Antibody substitutions against salivary cystatin-L

The target was salivary cystatin-L from Ixodes scapularis: TGVFGGYSERANHQANPEFLNLAHYATSTWSAQQPGKTHFDTVAEVVKVETQVVAGTNYRLTLKVAESTCELTSTYNKDTCLPKADAAHRTCTTVVFENLQGDKSVSPFECEAA

The starting antibody Fv had heavy (HC) and light (LC) chains, each numbered sequentially: VH: QVQLQESGPGLVKPSETLSLTCTVSGFSLIGLNLHWVRQAPGKGLEWLGVIFFAGATLYNTPFTSRLTISVDTSKNQFSLKLSSVTAADTAVYYCARAGIYGLDHWGQGTLVTVSS VL: EIVLTQSPDFQSVTPKEKVTITCRASQSVSSYLHWYQQKPDQSPKLLIKHASTLQSGIPSRFSGSGSGTDFTLTINSLEAEDAATYYCQQDKGGIWTFGQGTKLEIK

This is the structural model for those sequences.
């Protein structure tokens, strides 16, 4: 929750498991759509969560992500699709829009170079 | 590549409605926040308002009765309408895209002069 | 409404000097403060985002610092091309605001 139209950083975001779930949803969904990918990306860390109320909610997620052990031909599972041992971690930001009906849309990730 | 371009008439008569279009290309519509900012000659930047992807809008307080921002997603076009204009509304009008932080892409701006 | 007050309004500067511009917010904006450069007859350009992060393509002589209510834009070793008007802008509130601007001119 936040002020309408403004972003608010969520204190203690680590205490809310729904933010971790949202991060994995965004990361797996976006990575599966990228040309040339063979494996899902996964979340190594949820660095920051910001919310913006806009007839629905925008969640601005700052995440550390890495390529996971799960091939795109499999079903993504946050508990088993772990970062590959030597995968580079990178910091990325995305926005997930959740409408009033609960439907989610993931914007393109913007990542720092590895 | 993100590109934004404002268009519309450069001259508007007092009491009429100023109407501008911003055409965007090169970015996803998901999570899009499109802002309008204006700058009177020799003056600073003034934020007018924003339209969010789902169509919700938020307007700066002085403009709430006169400003309408809208989107036509089929044409990737955003519109600004400002009613009942006076000479005080003479300005360069910019559309701009919000990035993760800040307004990271701006149009070239279009000068609108309000004169009889 | 969150008012942003910049200082100074105007500064005449010599190339290679260090230049500091301040922005003070009427209430805390945390780190939701961004800096823009606007050269004559051009659109504003994002320089510094989220208080201190340099926007891609901006020379490293630009830096930003601060949080809460007091923010600083620094240009280390000013170049002639840096003559411009600089604006701070906050997006902590739903209503966004800009500072009044700081104009830098080259002596």
């Amino acid at each position: 929750t936040g002020v309408f139209g403004g972003y608010s950083e969520r204190a203690n975001h680590q205490a809310n498991p729904e933010f971790l779930n949202l991060a994995h949803y965004a990361t797996s969904t976006w990575s599966a759509q990228q040309p040339g990918k063979t494996h899902f990306d996964t979340v190594a860390e949820v660095v920051k969560v910001e919310t913006q109320v806009v007839a629905g909610t925008n969640y601005r997620l700052t995440l550390k992500v890495a390529e996971s052990t799960c091939e795109l031909t499999s079903t993504y599972n946050k508990d088993t699709c772990l970062p590959k041992a030597d995968a580079a971690h990178r910091t990325c930001t995305t926005v997930v829009f959740e409408n009033l009906q609960g439907d989610k849309s993931v914007s393109p990730f913007e990542c720092e170079a590895a | 590549q993100v590109q934004l371009q404002e268009s519309g008439p450069g001259l508007v008569k007092p009491s009429e409605t100023l109407s501008l279009t911003c055409t965007v290309s090169g970015f996803s519509l998901i999570g899009l926040n499109l802002h309008w900012v204006r700058q009177a000659p020799g003056k600073g930047l003034e934020w007018l308002g924003v339209i969010f992807f789902a169509g919700a809008t938020l307007y700066n307080t002085p403009f709430t009765s006169r400003l309408t921002i809208s989107v036509d997603t089929s044409k990737n076009q955003f519109s600004l309408k400002l009613s009942s204009v006076t000479a005080a509304d003479t300005a360069v009008y910019y559309c701009a895209r919000a990035g993760i932080y800040g307004l990271d892409h701006w149009g070239q701006g279009t000068l609108v002069t309000v004169s009889s | 409404e969150i008012v942003l007050t910049q200082s100074p309004d105007f500064q005449s500067v010599t190339p290679k000097e260090k230049v500091t511009i301040t922005c003070r917010a009427s209430q805390s904006v945390s780190s939701y403060l961004h800096w823009y450069q606007q050269k004559p007859d051009q659109s504003p350009k994002l320089l510094i985002k989220h208080a201190s992060t340099l926007q891609s393509g901006i020379p490293s002589r630009f830096s930003g610092s601060g949080s809460g209510t007091d923010f600083t834009l620094t240009i280390n070793s000013l170049e002639a091309e840096d003559a411009a008007t600089y604006y701070c802008q906050q997006d902590k509130g739903g209503i966004w605001t800009f500072g009044q601007g700081t104009k830098l001119e080259i002596k």

Binding was never measured, and every structure and outcome described here was a computed prediction.

The first mutant combined HC L58F and G99R, and the predicted verdict for binding was improvement. HC Leu58 had contacted target Phe4, whereas the broader phenylalanine ring also covered Gly5 and Val54. HC Arg99 reached target Pro108, where glycine had made no steady contact, although HC Arg97 lost its salt bridge to target Glu110. Neither substitution could be credited alone, and both entered the current lead.

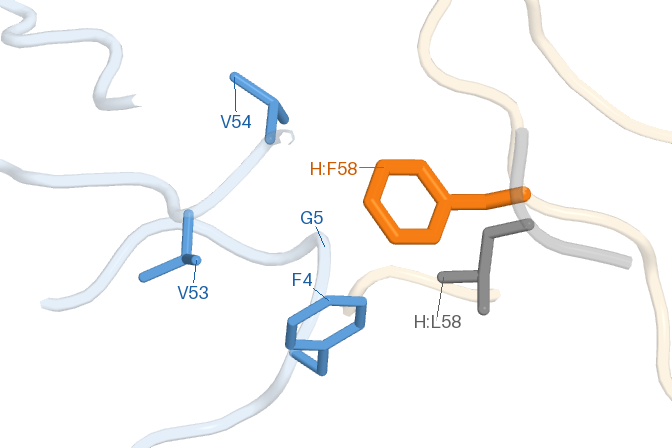
HC L58F beside target Phe4, Gly5 and Val54, with the old side chain gray, the new one orange and target residues blue. Throughout, dashed lines are the polar contacts of just the one model drawn; the description keeps to bonds found in a majority of the models.

With HC I30P, the modelled antibody plausibly bound better, and proline was kept. Isoleucine had grazed target Val106, Ser107 and Pro108, and proline merely grazed Ser105. However, HC Arg99 gained a hydrogen bond to the target's Pro108 backbone and contact with Glu110, suggesting that the rigid proline acted indirectly through loop shape.

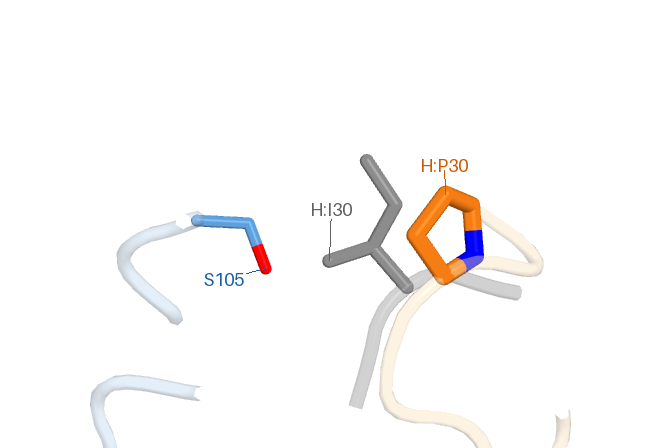
HC I30P near target Ser105, with the old binder overlaid on the new pose.

A mutant carrying HC F52M, A54W and I100S with LC K92N was predicted to fall far short of the current lead. HC Phe52 had rested on target Gln52 and Val54, while HC Ile100 had contacted target Thr93, Thr94 and Glu110 and hydrogen-bonded through its backbone to Arg60. The other two positions had made only glancing contact. The mutant could not be placed reliably, leaving the cause unresolved.

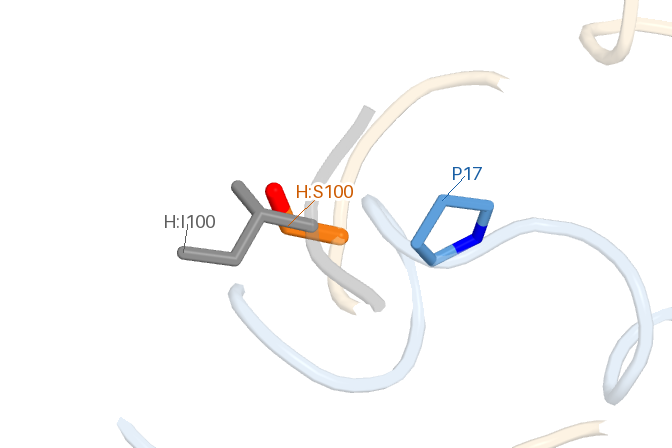
HC I100S and target Pro17, with the old binder overlaid.

For HC F58G with LC K92N, the computed verdict was impaired binding. Glycine removed the ring that had covered target Phe4 and Gly5, and the pose shifted. LC Asn92 formed hydrogen bonds to the target's Tyr7 backbone and Arg60, where lysine had hardly engaged, but these apparently did not repay the lost packing.

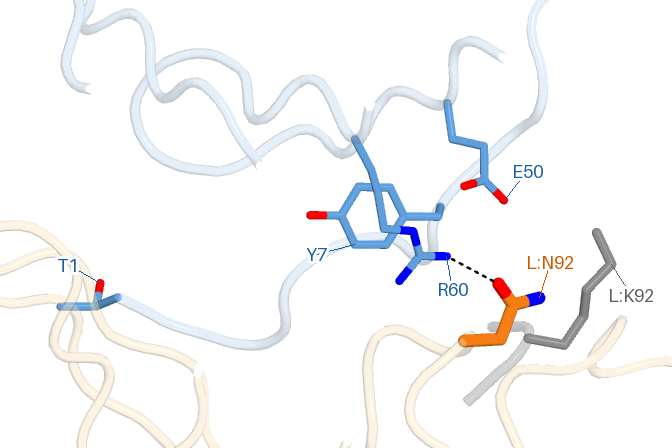
LC K92N with target Tyr7, Glu50 and Arg60.

With HC R99W and I100T in place, weaker binding was expected. Tryptophan lay against target Val95, Ser107 and Pro108, but gave up arginine's salt bridge to Glu110 and hydrogen bond to Pro108. Threonine kept the backbone bond to target Arg60 and added a hydrogen bond to Glu110, while losing Thr94. Either exchange could have been costly.

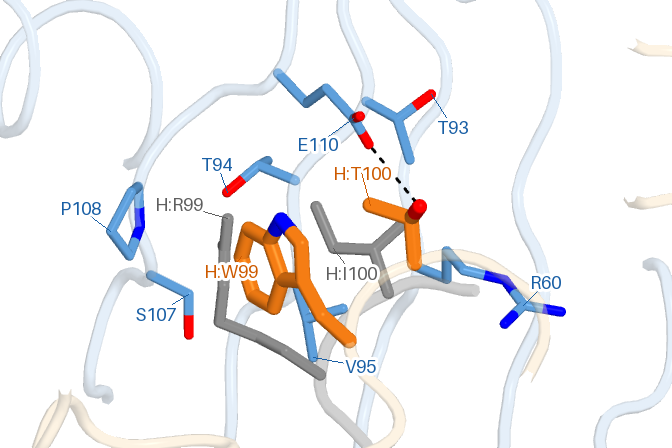
HC R99W and I100T among target Arg60, Thr93, Val95, Pro108 and Glu110.

HC I100T alone underperformed the current lead by a wide predicted margin. No dependable pose emerged, suggesting that isoleucine's larger nonpolar surface mattered against target Thr93 and Thr94. The contacts did not explain why threonine had been less damaging alongside HC Trp99.

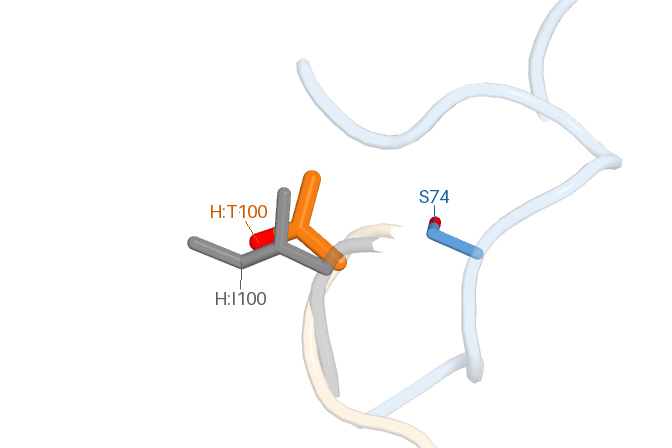
HC I100T and target Ser74, with the old binder overlaid.

When HC R99Y and Y101D were introduced, the prediction was impairment. HC Tyr99 preserved the hydrogen bond to target Pro108 but lacked the charge to pair with Glu110. HC Asp101 traded aromatic packing against target Arg60 and Thr93 for a salt bridge to Arg60, and LC Lys49 lost its salt bridge to target Glu110. The new charge pair seemed insufficient compensation.

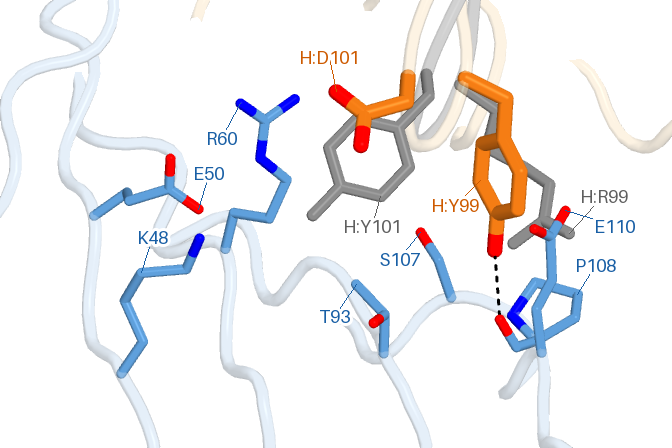
HC R99Y and Y101D with target Arg60, Thr93, Pro108 and Glu110.

With HC F52I and A56W, the antibody was expected to bind far worse. Both original residues had contacted target Val54, and the mutant had no trustworthy placement. Losing a flat ring, crowding that shared patch with tryptophan, or both could have been responsible.

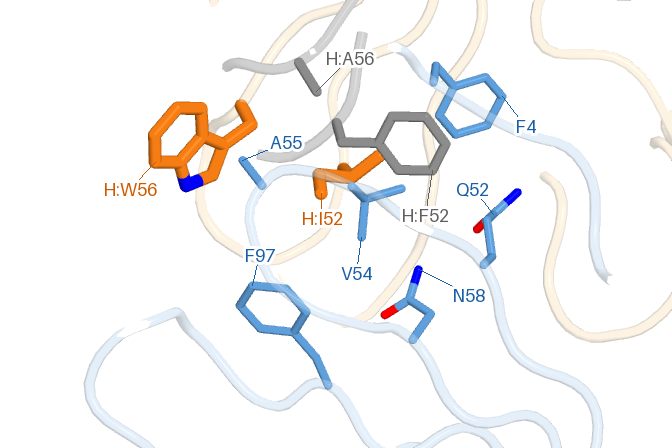
HC F52I and A56W near target Gln52, Val54 and Ala55.

HC N33H with F52Q trailed far behind the current lead in predicted binding. HC Asn33 had lacked a steady target partner, so suspicion fell on replacing the ring over target Gln52 and Val54 with a flexible amide. Without a reliable structure, however, histidine could not be cleared.

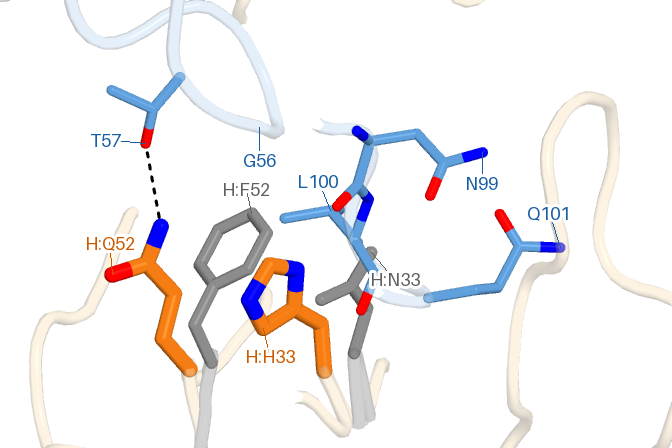
HC N33H and F52Q with target Gly56, Thr57 and Leu100, with the old binder overlaid.

For HC P30V, the modelled verdict was weaker binding. Valine sat more closely against target Ser105 than proline had, and HC Tyr101 gained hydrogen bonds to target Lys48 and Glu50, but HC Arg99 lost contacts with target Pro108 and Glu110. Proline's advantage over both valine and isoleucine pointed to backbone geometry.

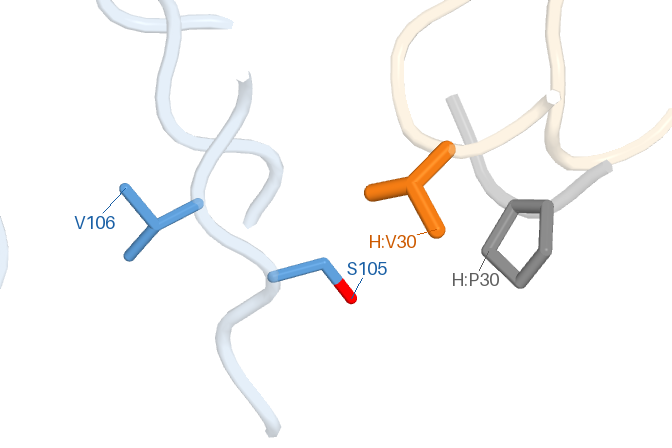
HC P30V beside target Ser105 and Val106.

With HC F52Q, R99S and Y101D plus LC G94F, much poorer binding was predicted. Two contacting rings and the arginine paired with target Glu110 disappeared together. Phenylalanine also added bulk where LC Gly94 had skimmed target Val3 through Gly6. The pose was too uncertain to distinguish these effects.

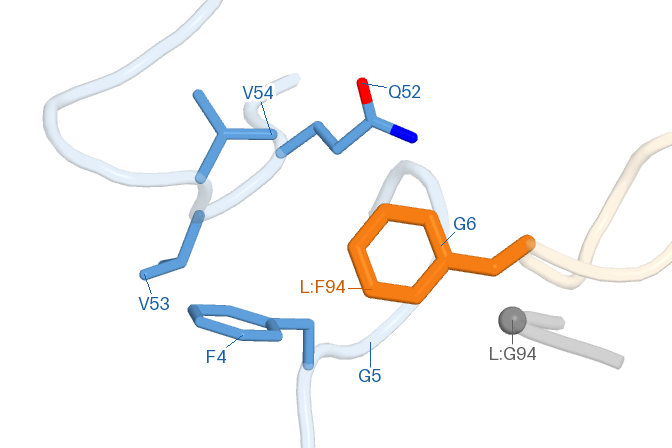
LC G94F near target Phe4, Gly5, Gly6 and Gln52.

HC F52L with LC Y32H was computed to underperform the current lead severely, and gave no credible pose. Leucine retained the hydrophobicity of HC Phe52 without its flat face, while the shorter histidine may have failed to reproduce the hydrogen bond from LC Tyr32 to target Glu50.

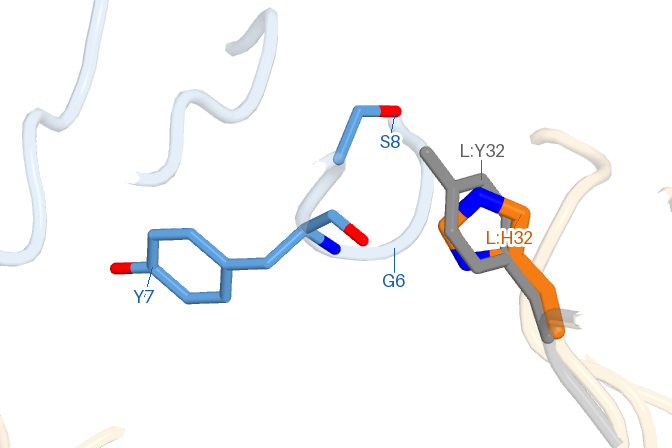
LC Y32H and target Gly6, Tyr7 and Ser8, with the old binder overlaid.

For HC F58I with LC G93I, the predicted verdict was severe impairment. Branched side chains replaced both the ring over target Phe4 and Gly5 and a glycine that had brushed target Val3 and Gly6. Poor fit against this segment was conceivable, but no reliable pose supported that reading.

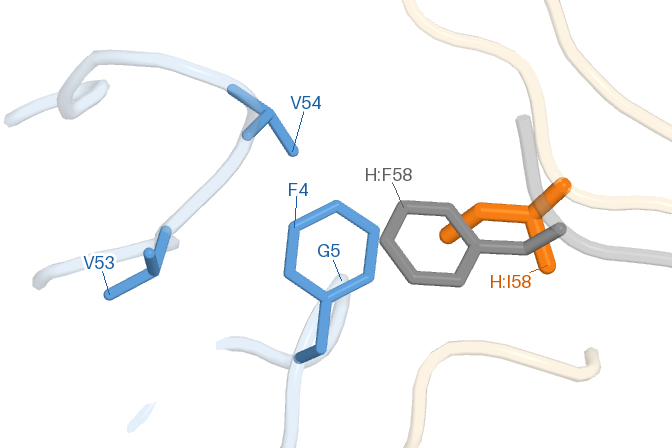
HC F58I beside target Phe4, Gly5 and Val54.

With HC L29F and A56V, the modelled antibody plausibly bound slightly better and became the current lead. HC Leu29 had made no steady contact, whereas phenylalanine spread across target Val95, Phe97 and Ser105 through Ser107, a partly hydrophobic surface suited to a ring. HC Val56 kept alanine's contact with target Val54 and added Ala55. The benefit was small for so much new packing.

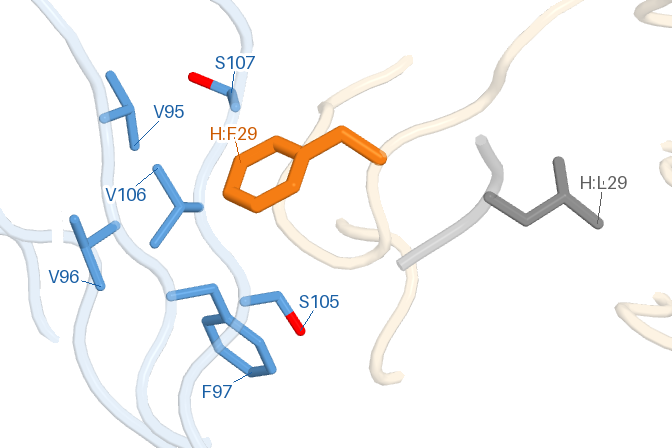
HC L29F with target Val95, Phe97 and Ser105 through Ser107, with the old binder overlaid.

HC A98M with LC K92S was predicted to outperform the current lead, and both were retained. Methionine just reached target Tyr7 and Arg60, where alanine had no steady partner, while serine dropped lysine's faint contact with target Gly6 and Tyr7. These small differences did not explain the gain.

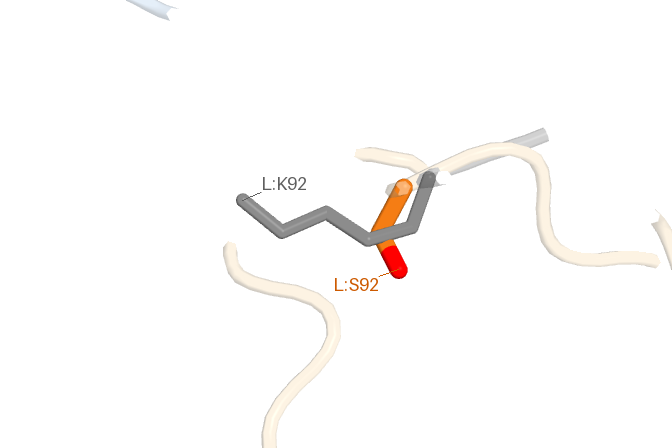
LC K92S, with no target residue close enough to be drawn.

When HC L32D, N33E, L34F and A54N were introduced, the computed verdict was a large improvement, and all were kept. HC Glu33 hydrogen-bonded to target Gln52, which the shorter asparagine had not engaged. HC Asn54 bonded to the backbone of target Val54 and Ala55, which alanine had only skimmed. HC positions 32 and 34 had no steady target contact before or after. Meanwhile, HC Arg99 settled against target Ser107, losing its Pro108 hydrogen bond and Glu110 salt bridge. The new hydrogen bonds offered a likely explanation, though no substitution was isolated.

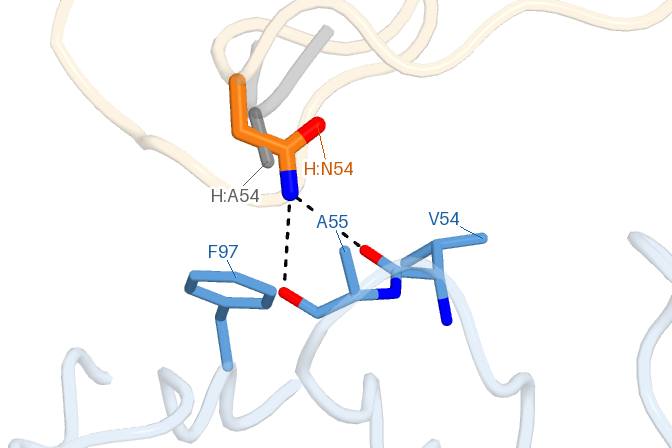
HC A54N beside target Val54, Ala55 and Phe97.

This mutant was the best overall, with a confidently modelled interface and far better predicted binding than the starting antibody: VH: QVQLQESGPGLVKPSETLSLTCTVSGFSFPGDEFHWVRQAPGKGLEWLGVIFFNGVTFYNTPFTSRLTISVDTSKNQFSLKLSSVTAADTAVYYCARMRIYGLDHWGQGTLVTVSS VL: EIVLTQSPDFQSVTPKEKVTITCRASQSVSSYLHWYQQKPDQSPKLLIKHASTLQSGIPSRFSGSGSGTDFTLTINSLEAEDAATYYCQQDSGGIWTFGQGTKLEIK

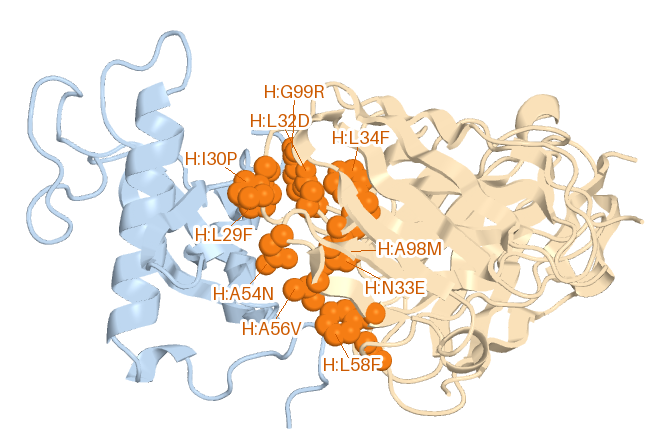
The final complex, with the target pale blue, the binder pale orange and side chains differing from the start as orange spheres.

The predictions favored aromatic rings on the target's nonpolar patches: HC Phe52 over Val54 and neighboring Gln52, HC Phe58 over Phe4 and Gly5 and, more tentatively, HC Phe29 over Val95 and Phe97. Single substitutions supported a rigid proline at HC 30 and a nonpolar isoleucine at HC 100, beside target Thr93. The best design also laid HC Tyr101 against target Arg60 and supplied polar partners: HC Glu33 for target Gln52, HC Asn54 for the target backbone at Val54 and Ala55, and LC Tyr32, Lys49 and His50 for target Glu50, Glu110 and Lys48, respectively.

The predictions disfavored mutants that replaced HC Phe52, Phe58, Arg99, Tyr101 or LC Tyr32, or enlarged LC Gly93 or Gly94, although these changes were tested only in combinations. Added hydrogen bonds and salt bridges did not rescue mutants that surrendered established packing, and the largest predicted gain came when new polar contacts surrounded an intact set of rings.